# Minibinder design against an Alistipes transcriptional regulator

Target, an Alistipes transcriptional regulator (possibly a single domain of it): MKHETSPEKRLAEWERLAEIIRRSGLSINAFALRIGLPRGENLYRIRRGANGISRDLAERIHARYPQYSIRWLLSGDEQE

Starting binder, 93 residues: LSKKVKKKLKKIGKNFVKKVKKAKKKIKSKKKLKKAIKLEFFIMIMAMYDILDGLDLSEEEKAEIADGYGLEYAEPVLKEFGLEDLAPELAIQ

A model of the two together, with the target as the first chain:
Amino acid sequence: MKHETSPEKRLAEWERLAEIIRRSGLSINAFALRIGLPRGENLYRIRRGANGISRDLAERIHARYPQYSIRWLLSGDEQE
Amino acid sequence: LSKKVKKKLKKIGKNFVKKVKKAKKKIKSKKKLKKAIKLEFFIMIMAMYDILDGLDLSEEEKAEIADGYGLEYAEPVLKEFGLEDLAPELAIQ
């Protein structure tokens, strides 16, 4: 089922992901490999606004970079 | 790229410029204006991708084309409004 998500939400999700990638110093493809993905396709789809950050992606990022909570990755809400 | 695809991409880019000019007239805060332009640029990229999805291209190739066309239209209008510092944020990676 296709859900229409606002461009504002998609941009916010991409901006969170982009900042993480920027801090890592890696290209999009290299970052994907670092968190256990075979290639950067899903990350590029988030960049284009086609996808949001999935729970699986958030879990992979958190497992490698524990400073980023899954809740913040999925929703942008800060955790205590 | 075909002439039809290029024409569609240019139309999307011109629409972005029109929206940025409209936002400049309505929004006085430089911080709020930059936020609005970031959103309009993202929307432009989404629209360009819809066109490029009809082609046999990788996601990386589509990103390169959309970013190229997007920045082609964004940079002149940002320069016109003294917002050149925003361009690197739009051209991520």

The site had two sides. Target P7, E8, R10, L11, W14 and G49 formed a patch that met L39, F42 and I43 on binder helix 2, with I92 of the binder's tail against W14. Beside it, target E41, Y44, R45, R47 and R48 formed a mostly charged ridge, facing binder Y49, D53 and helix 3.

All structures and binding outcomes here are computed predictions, and none comes from an assay. Each design was compared with the parent sequence, meaning the best one up to that point.

## Helix 3 and positions outside the contact face

All told, the E60N+A63L variant was predicted to bind about as well as the parent sequence. Both helix 3 positions had rested against target Y44. N60 only grazed that ring, while the larger L63 kept the contact and also reached target R47. A loss and a gain may have cancelled, and neither mutation was kept.

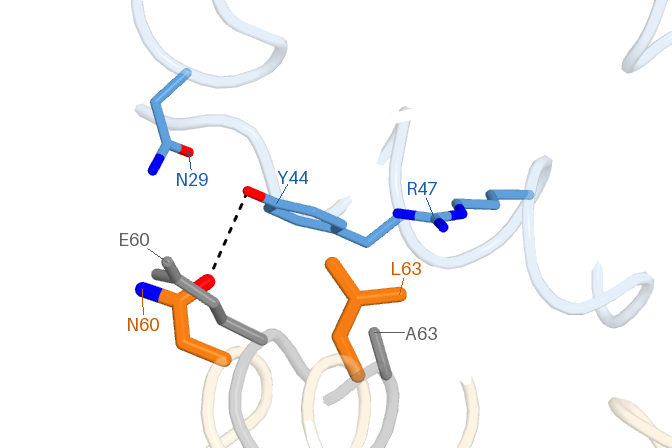
E60N+A63L near target N29, Y44 and R47, with old side chains in gray, new ones in orange and target residues in blue. Only one of the repeated predictions is pictured each time, with dashes for its possible hydrogen bonds; a bond that most other predictions lack is treated as absent in the text.

F41Y+L90F came out as probably tighter in the prediction, and became the parent sequence. Position 41 on helix 2 had no lasting contact with the target before or after. On helix 4, F90 brushed target R47 where leucine had made no stable contact, and binder F42 gained a contact with target R48. The pair may have seated the binder better, but neither mutation could be credited alone.

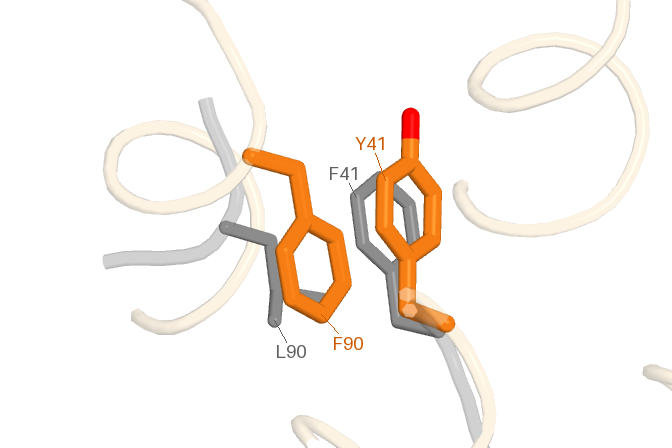
F41Y+L90F, with no target residue close enough to draw.

## Helix 2 and the adjoining loop

In the modelled complex, M46F bound far less favorably than the parent sequence. The helix 2 methionine had lightly touched target P7, R48 and G49, and with phenylalanine no reliable binding arrangement emerged. A rigid ring may not have fitted a space that a flexible chain could.

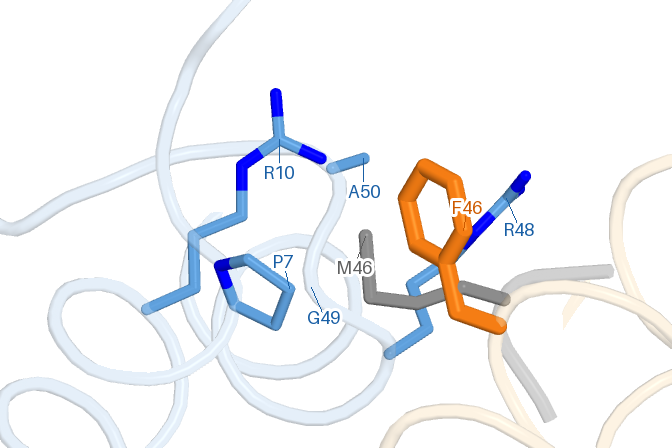
M46F among target P7, R10, R48, G49 and A50.

L39K+D53E was expected to weaken binding severely, and the binder could not be placed with confidence. L39 had lain against target P7, E8 and L11, while D53 formed a salt bridge with target R48. Lysine put a charge on a largely nonpolar contact and glutamate lengthened the acid, so either could have been responsible.

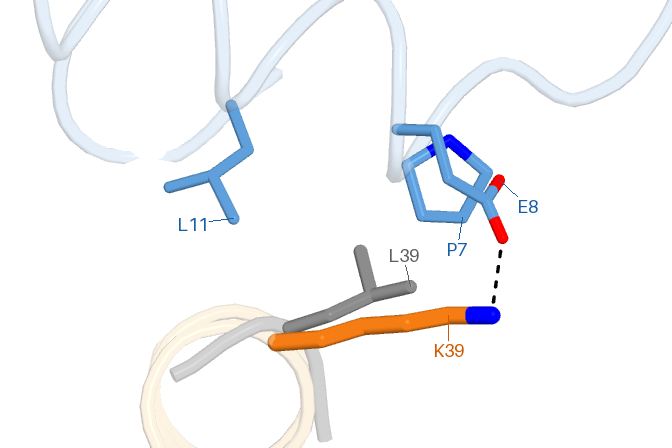
L39K beside target P7, E8 and L11.

Overall, the L55E variant was predicted to bind more weakly. This loop position made no persistent target contact as either residue, yet the distant binder I92 lost a contact with target R47. The effect was presumably indirect, and the contacts did not reveal its cause.

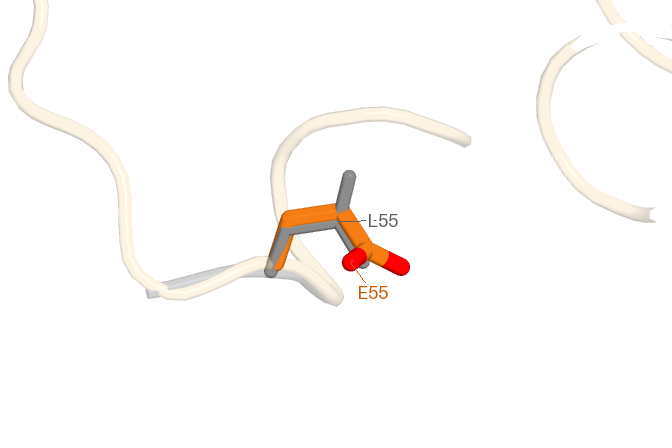
L55E, with the old binder laid onto the new pose and no target residue close enough to draw.

## Facing target R47 and R48

D67Y was flagged as probably tighter in the model, and was carried forward. The helix 3 aspartate had formed a salt bridge with target R47, whereas tyrosine only skimmed R47 and R48. Binder M46 settled against target G49, and I92 lost its contact with R47. Better packing elsewhere may have outweighed the lost charge pair.

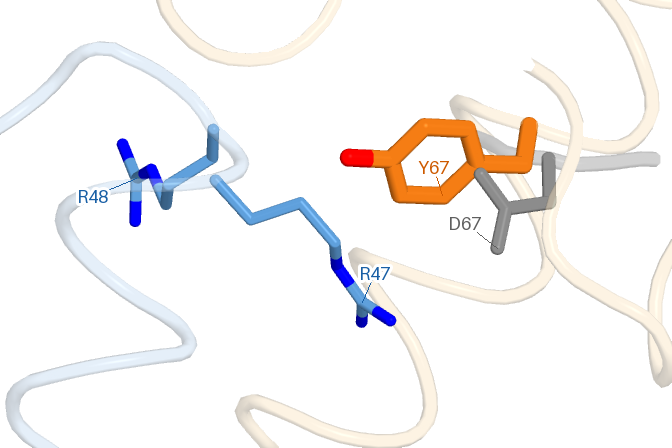
D67Y beside target R47 and R48.

In the computed complex, D53L bound much less favorably. Leucine could not replace the salt bridge with target R48 and made no lasting contact of its own. Binder E59 also ended up near the like-charged target E41. This single mutation suggested that the arginine needed an acidic partner here.

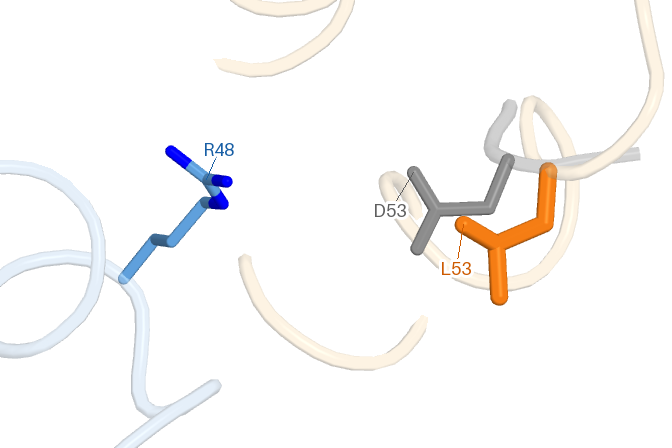
D53L beside target R48.

I45Q+Y67D was expected to improve binding, and became the parent sequence. The restored D67 paired with target R47 again, binder A63 met target Y44, and F90 gained a backbone hydrogen bond to R47, while M46 eased away from target G49.

Only I45Q separated this design from the earlier F41Y+L90F parent, which pointed to glutamine as a benefit. Position 45 on helix 2 held no stable target contact as either residue, so it may have acted through the binder's own structure.

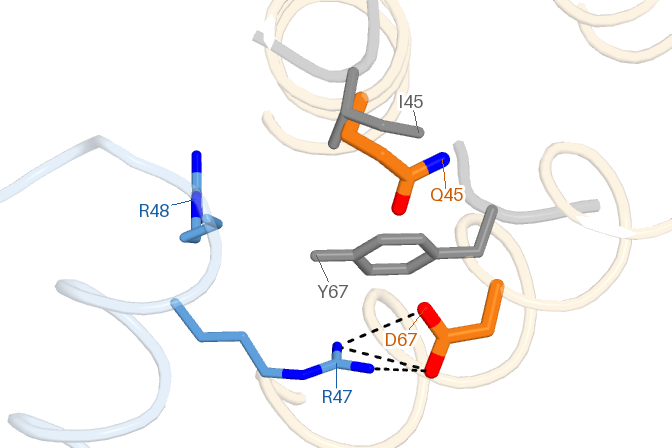
I45Q+Y67D, with target R47 and R48.

On balance, the K62F variant was predicted to bind far more weakly. The helix 3 lysine had sat close to target R48, an apparent repulsion, and phenylalanine made only glancing contact there. Binder E59 gained contact with target Y44, but the salt bridge from D53 to R48 disappeared. The lysine may have helped organize the binder's acids around that arginine.

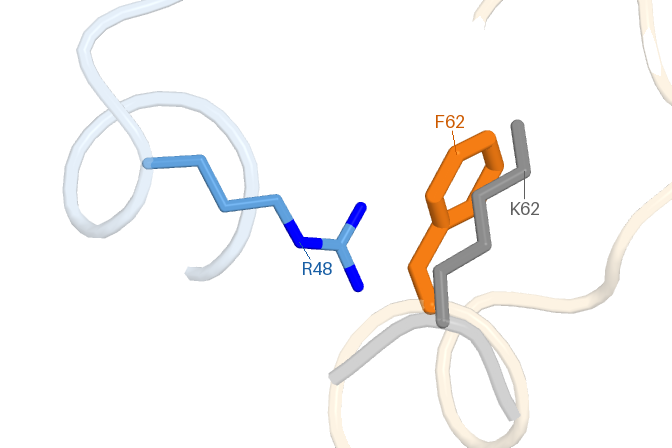
K62F beside target R48.

## Helix 2 across the W14 patch and R48

F42V+D53Y was flagged as probably far looser, with no dependable model of the complex. F42 had nestled among target R10, L11, W14, R48 and G49, a space valine would likely underfill. Tyrosine at 53 also removed the charge that paired with R48, so the two effects could not be separated.

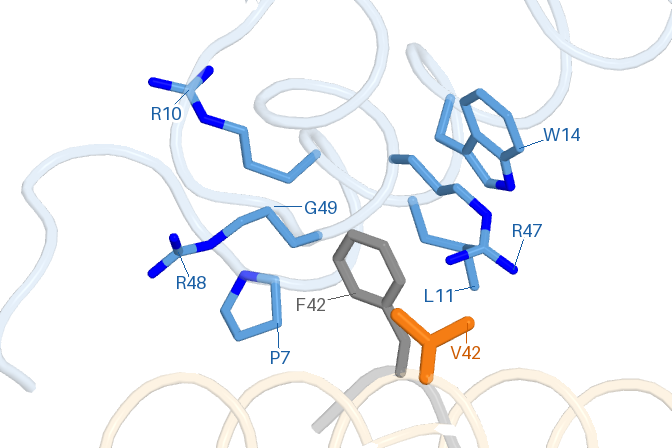
F42V laid onto the earlier design's pose, among target P7, R10, L11, W14, R47, R48 and G49.

In the modelled complex, F42Y bound far less favorably. Tyrosine kept the ring's contacts and added hydrogen bonds to the backbone of target R10, I46 and G49. Binder M46 gained contact with target P7, but F90 lost its hydrogen bond to R47. Burying the hydroxyl, or shifting to make room for it, may have cost more than the new bonds returned.

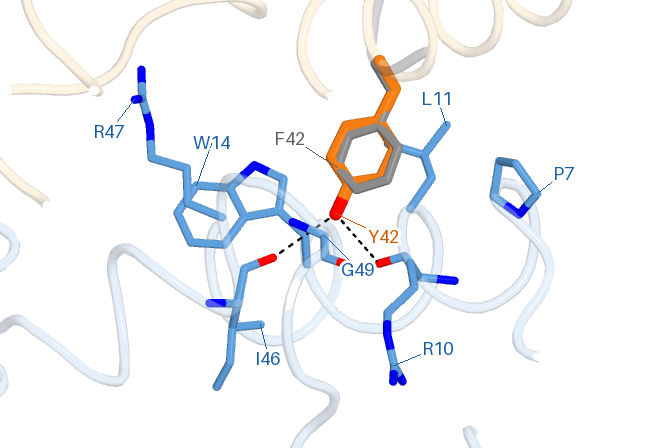
F42Y among target P7, R10, L11, W14, I46, R47 and G49.

K38R+F42I was expected to weaken binding sharply, and gave no trustworthy bound structure. K38 had only brushed target L11 and E15, and arginine preserved its charge. Replacing the flat F42 ring with a branched chain seemed the likelier cause, though neither mutation was tried alone.

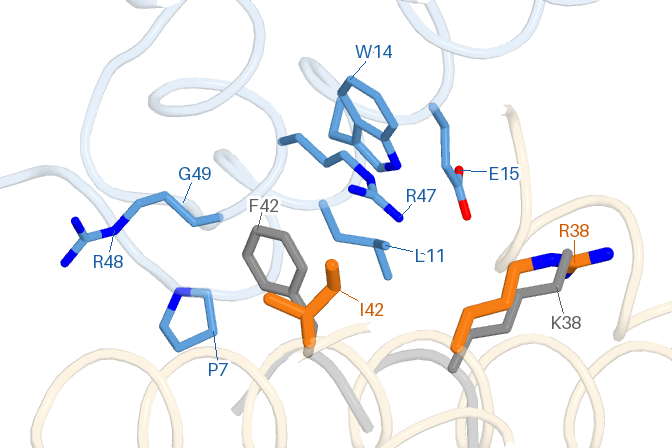
K38R+F42I near target P7, L11, W14, E15, R47, R48 and G49.

All told, the Y49A variant was predicted to bind much more weakly. Alanine still touched target R48, but offered far less surface than a ring lying against an arginine. The interface also shifted: binder M46 met target P7 and G49, D53 gained a salt bridge with target R45, and F90 lost its hydrogen bond to R47. The tyrosine's bulk probably helped hold the original arrangement.

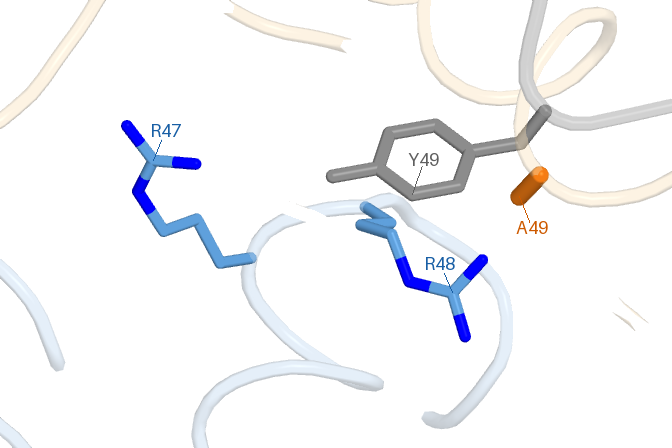
Y49A beside target R47 and R48.

F42D came out as probably far looser in the prediction. Aspartate held none of the ring's contacts, and binder L39 also came away from target P7, E8 and L11. A new backbone hydrogen bond from binder E59 to target E41 did not compensate. A small, charged side chain apparently could not anchor helix 2 on this patch.

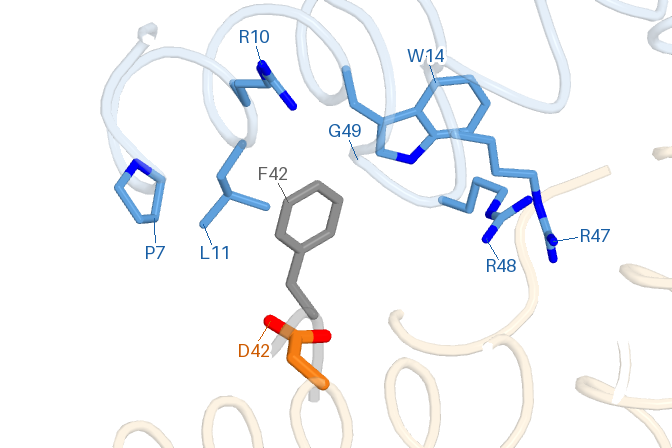
F42D with target P7, R10, L11, W14, R47, R48 and G49.

## The tail and the margins of helices 2 and 3

In the computed complex, M46E+Q93F bound less favorably. E46 traded methionine's light contacts for a salt bridge with target R10. At the binder's C-terminus, F93 spread over target W14, A18, I21, R22 and I28, replacing a backbone hydrogen bond with I28. Meanwhile, binder F42 gained target P7 and lost W14. That shift may have outweighed the new contacts, but it could not be assigned to either mutation.

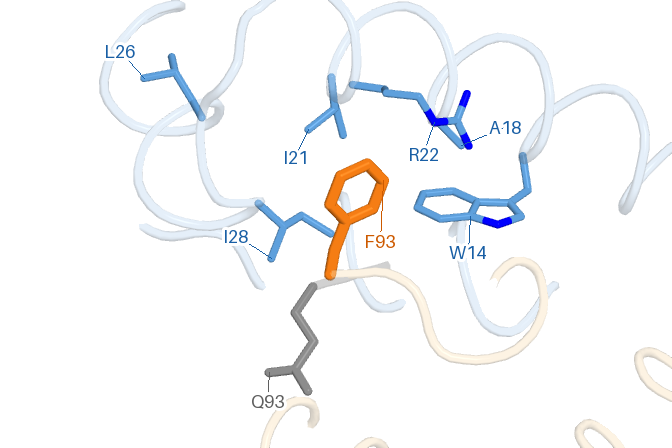
Q93F against target W14, A18, I21, R22, L26 and I28.

D67E was expected to weaken binding greatly. Despite keeping the charge, glutamate did not maintain the salt bridge with target R47. Binder F42 also lost target W14, A63 lost Y44, and F90 lost its hydrogen bond to R47. Since tyrosine had done well here without a salt bridge in an earlier parent, the wider disturbance was the more plausible cause.

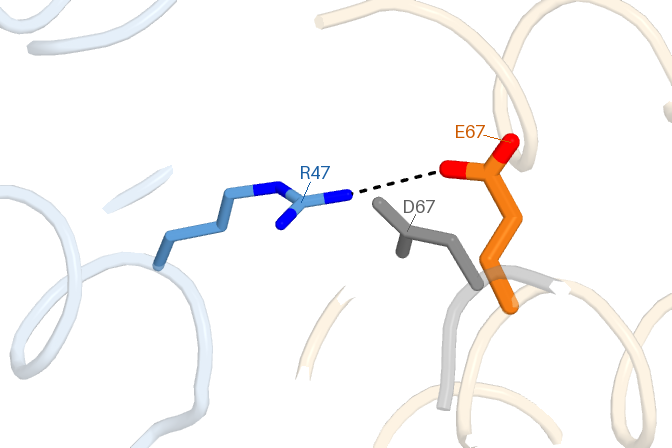
D67E beside target R47.

Overall, the K38L variant was predicted to bind more weakly. Both side chains only grazed target L11 and E15, so the contacts did not explain the difference. Lysine may have supplied a longer-range attraction to E15.

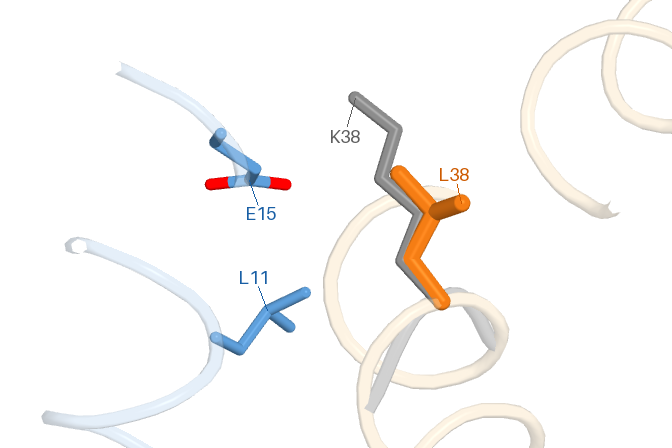
K38L beside target L11 and E15.

D53H+E59L was flagged as probably far looser in the model. Both acids had formed salt bridges with target R48. H53 found no lasting partner, while L59 stayed against target E41 and added Y44. Binder I92 reached target A18, but F42 and K62 moved off R48 and F90 lost its hydrogen bond to R47. Nonpolar contacts apparently could not replace the charge pairing, though each mutation's share was unknown.

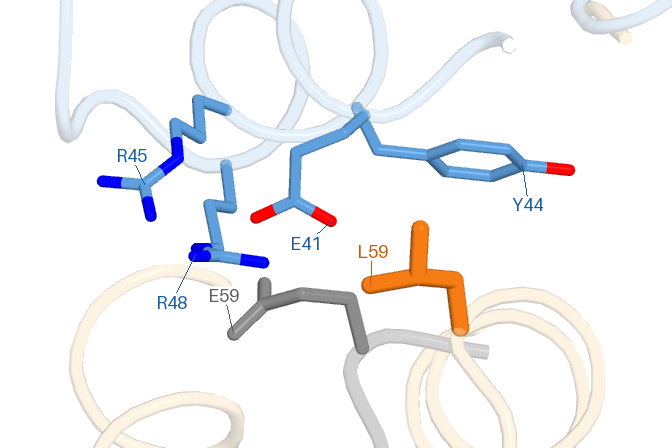
E59L among target E41, Y44, R45 and R48.

## The resulting binder

The best design carried F41Y+I45Q+L90F, with D67 back as it began. It was predicted to bind far better than the starting binder, with a confidently modelled interface.

Final sequence: LSKKVKKKLKKIGKNFVKKVKKAKKKIKSKKKLKKAIKLEYFIMQMAMYDILDGLDLSEEEKAEIADGYGLEYAEPVLKEFGLEDLAPEFAIQ

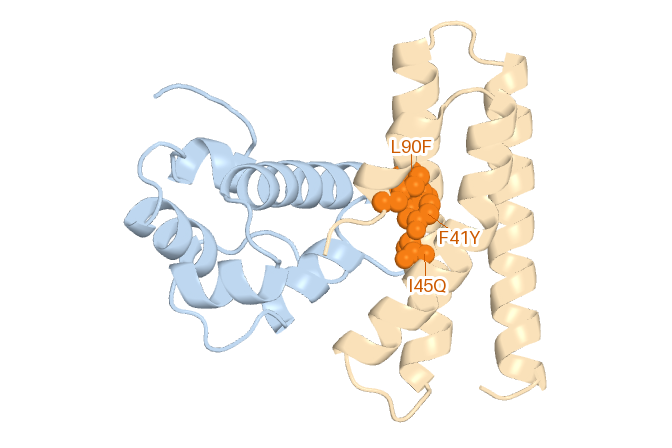
The whole final complex, with the target in pale blue, the binder in pale orange and side chains that differ from the start as orange spheres.

## What the predictions favored

On the target's W14 side, the predictions favored phenylalanine at binder position 42, a nonpolar ring with no hydroxyl or charge. L39 and I43 supplied nonpolar contact around target P7, although neither was tested alone. Methionine at 46 was preferred to a rigid ring, and lysine at 38 to leucine.

Around target R48, they favored the bulk of Y49, an acid at 53, and K62 despite its like charge. E59 supplied a further salt bridge. Against target R47, aspartate or tyrosine served at 67 depending on the parent, whereas glutamate was one to avoid. The binder's C-terminal stretch completed the interface, with backbone hydrogen bonds from F90 and I92 to target R47 and from Q93 to I28.

Away from direct contact, the predictions favored Q45, the Y41 and F90 pair, and leucine over glutamate at 55. They disfavored adding hydrogen bonds, salt bridges or nonpolar surface when doing so disturbed the F42 anchor or the contacts with target R47 and R48.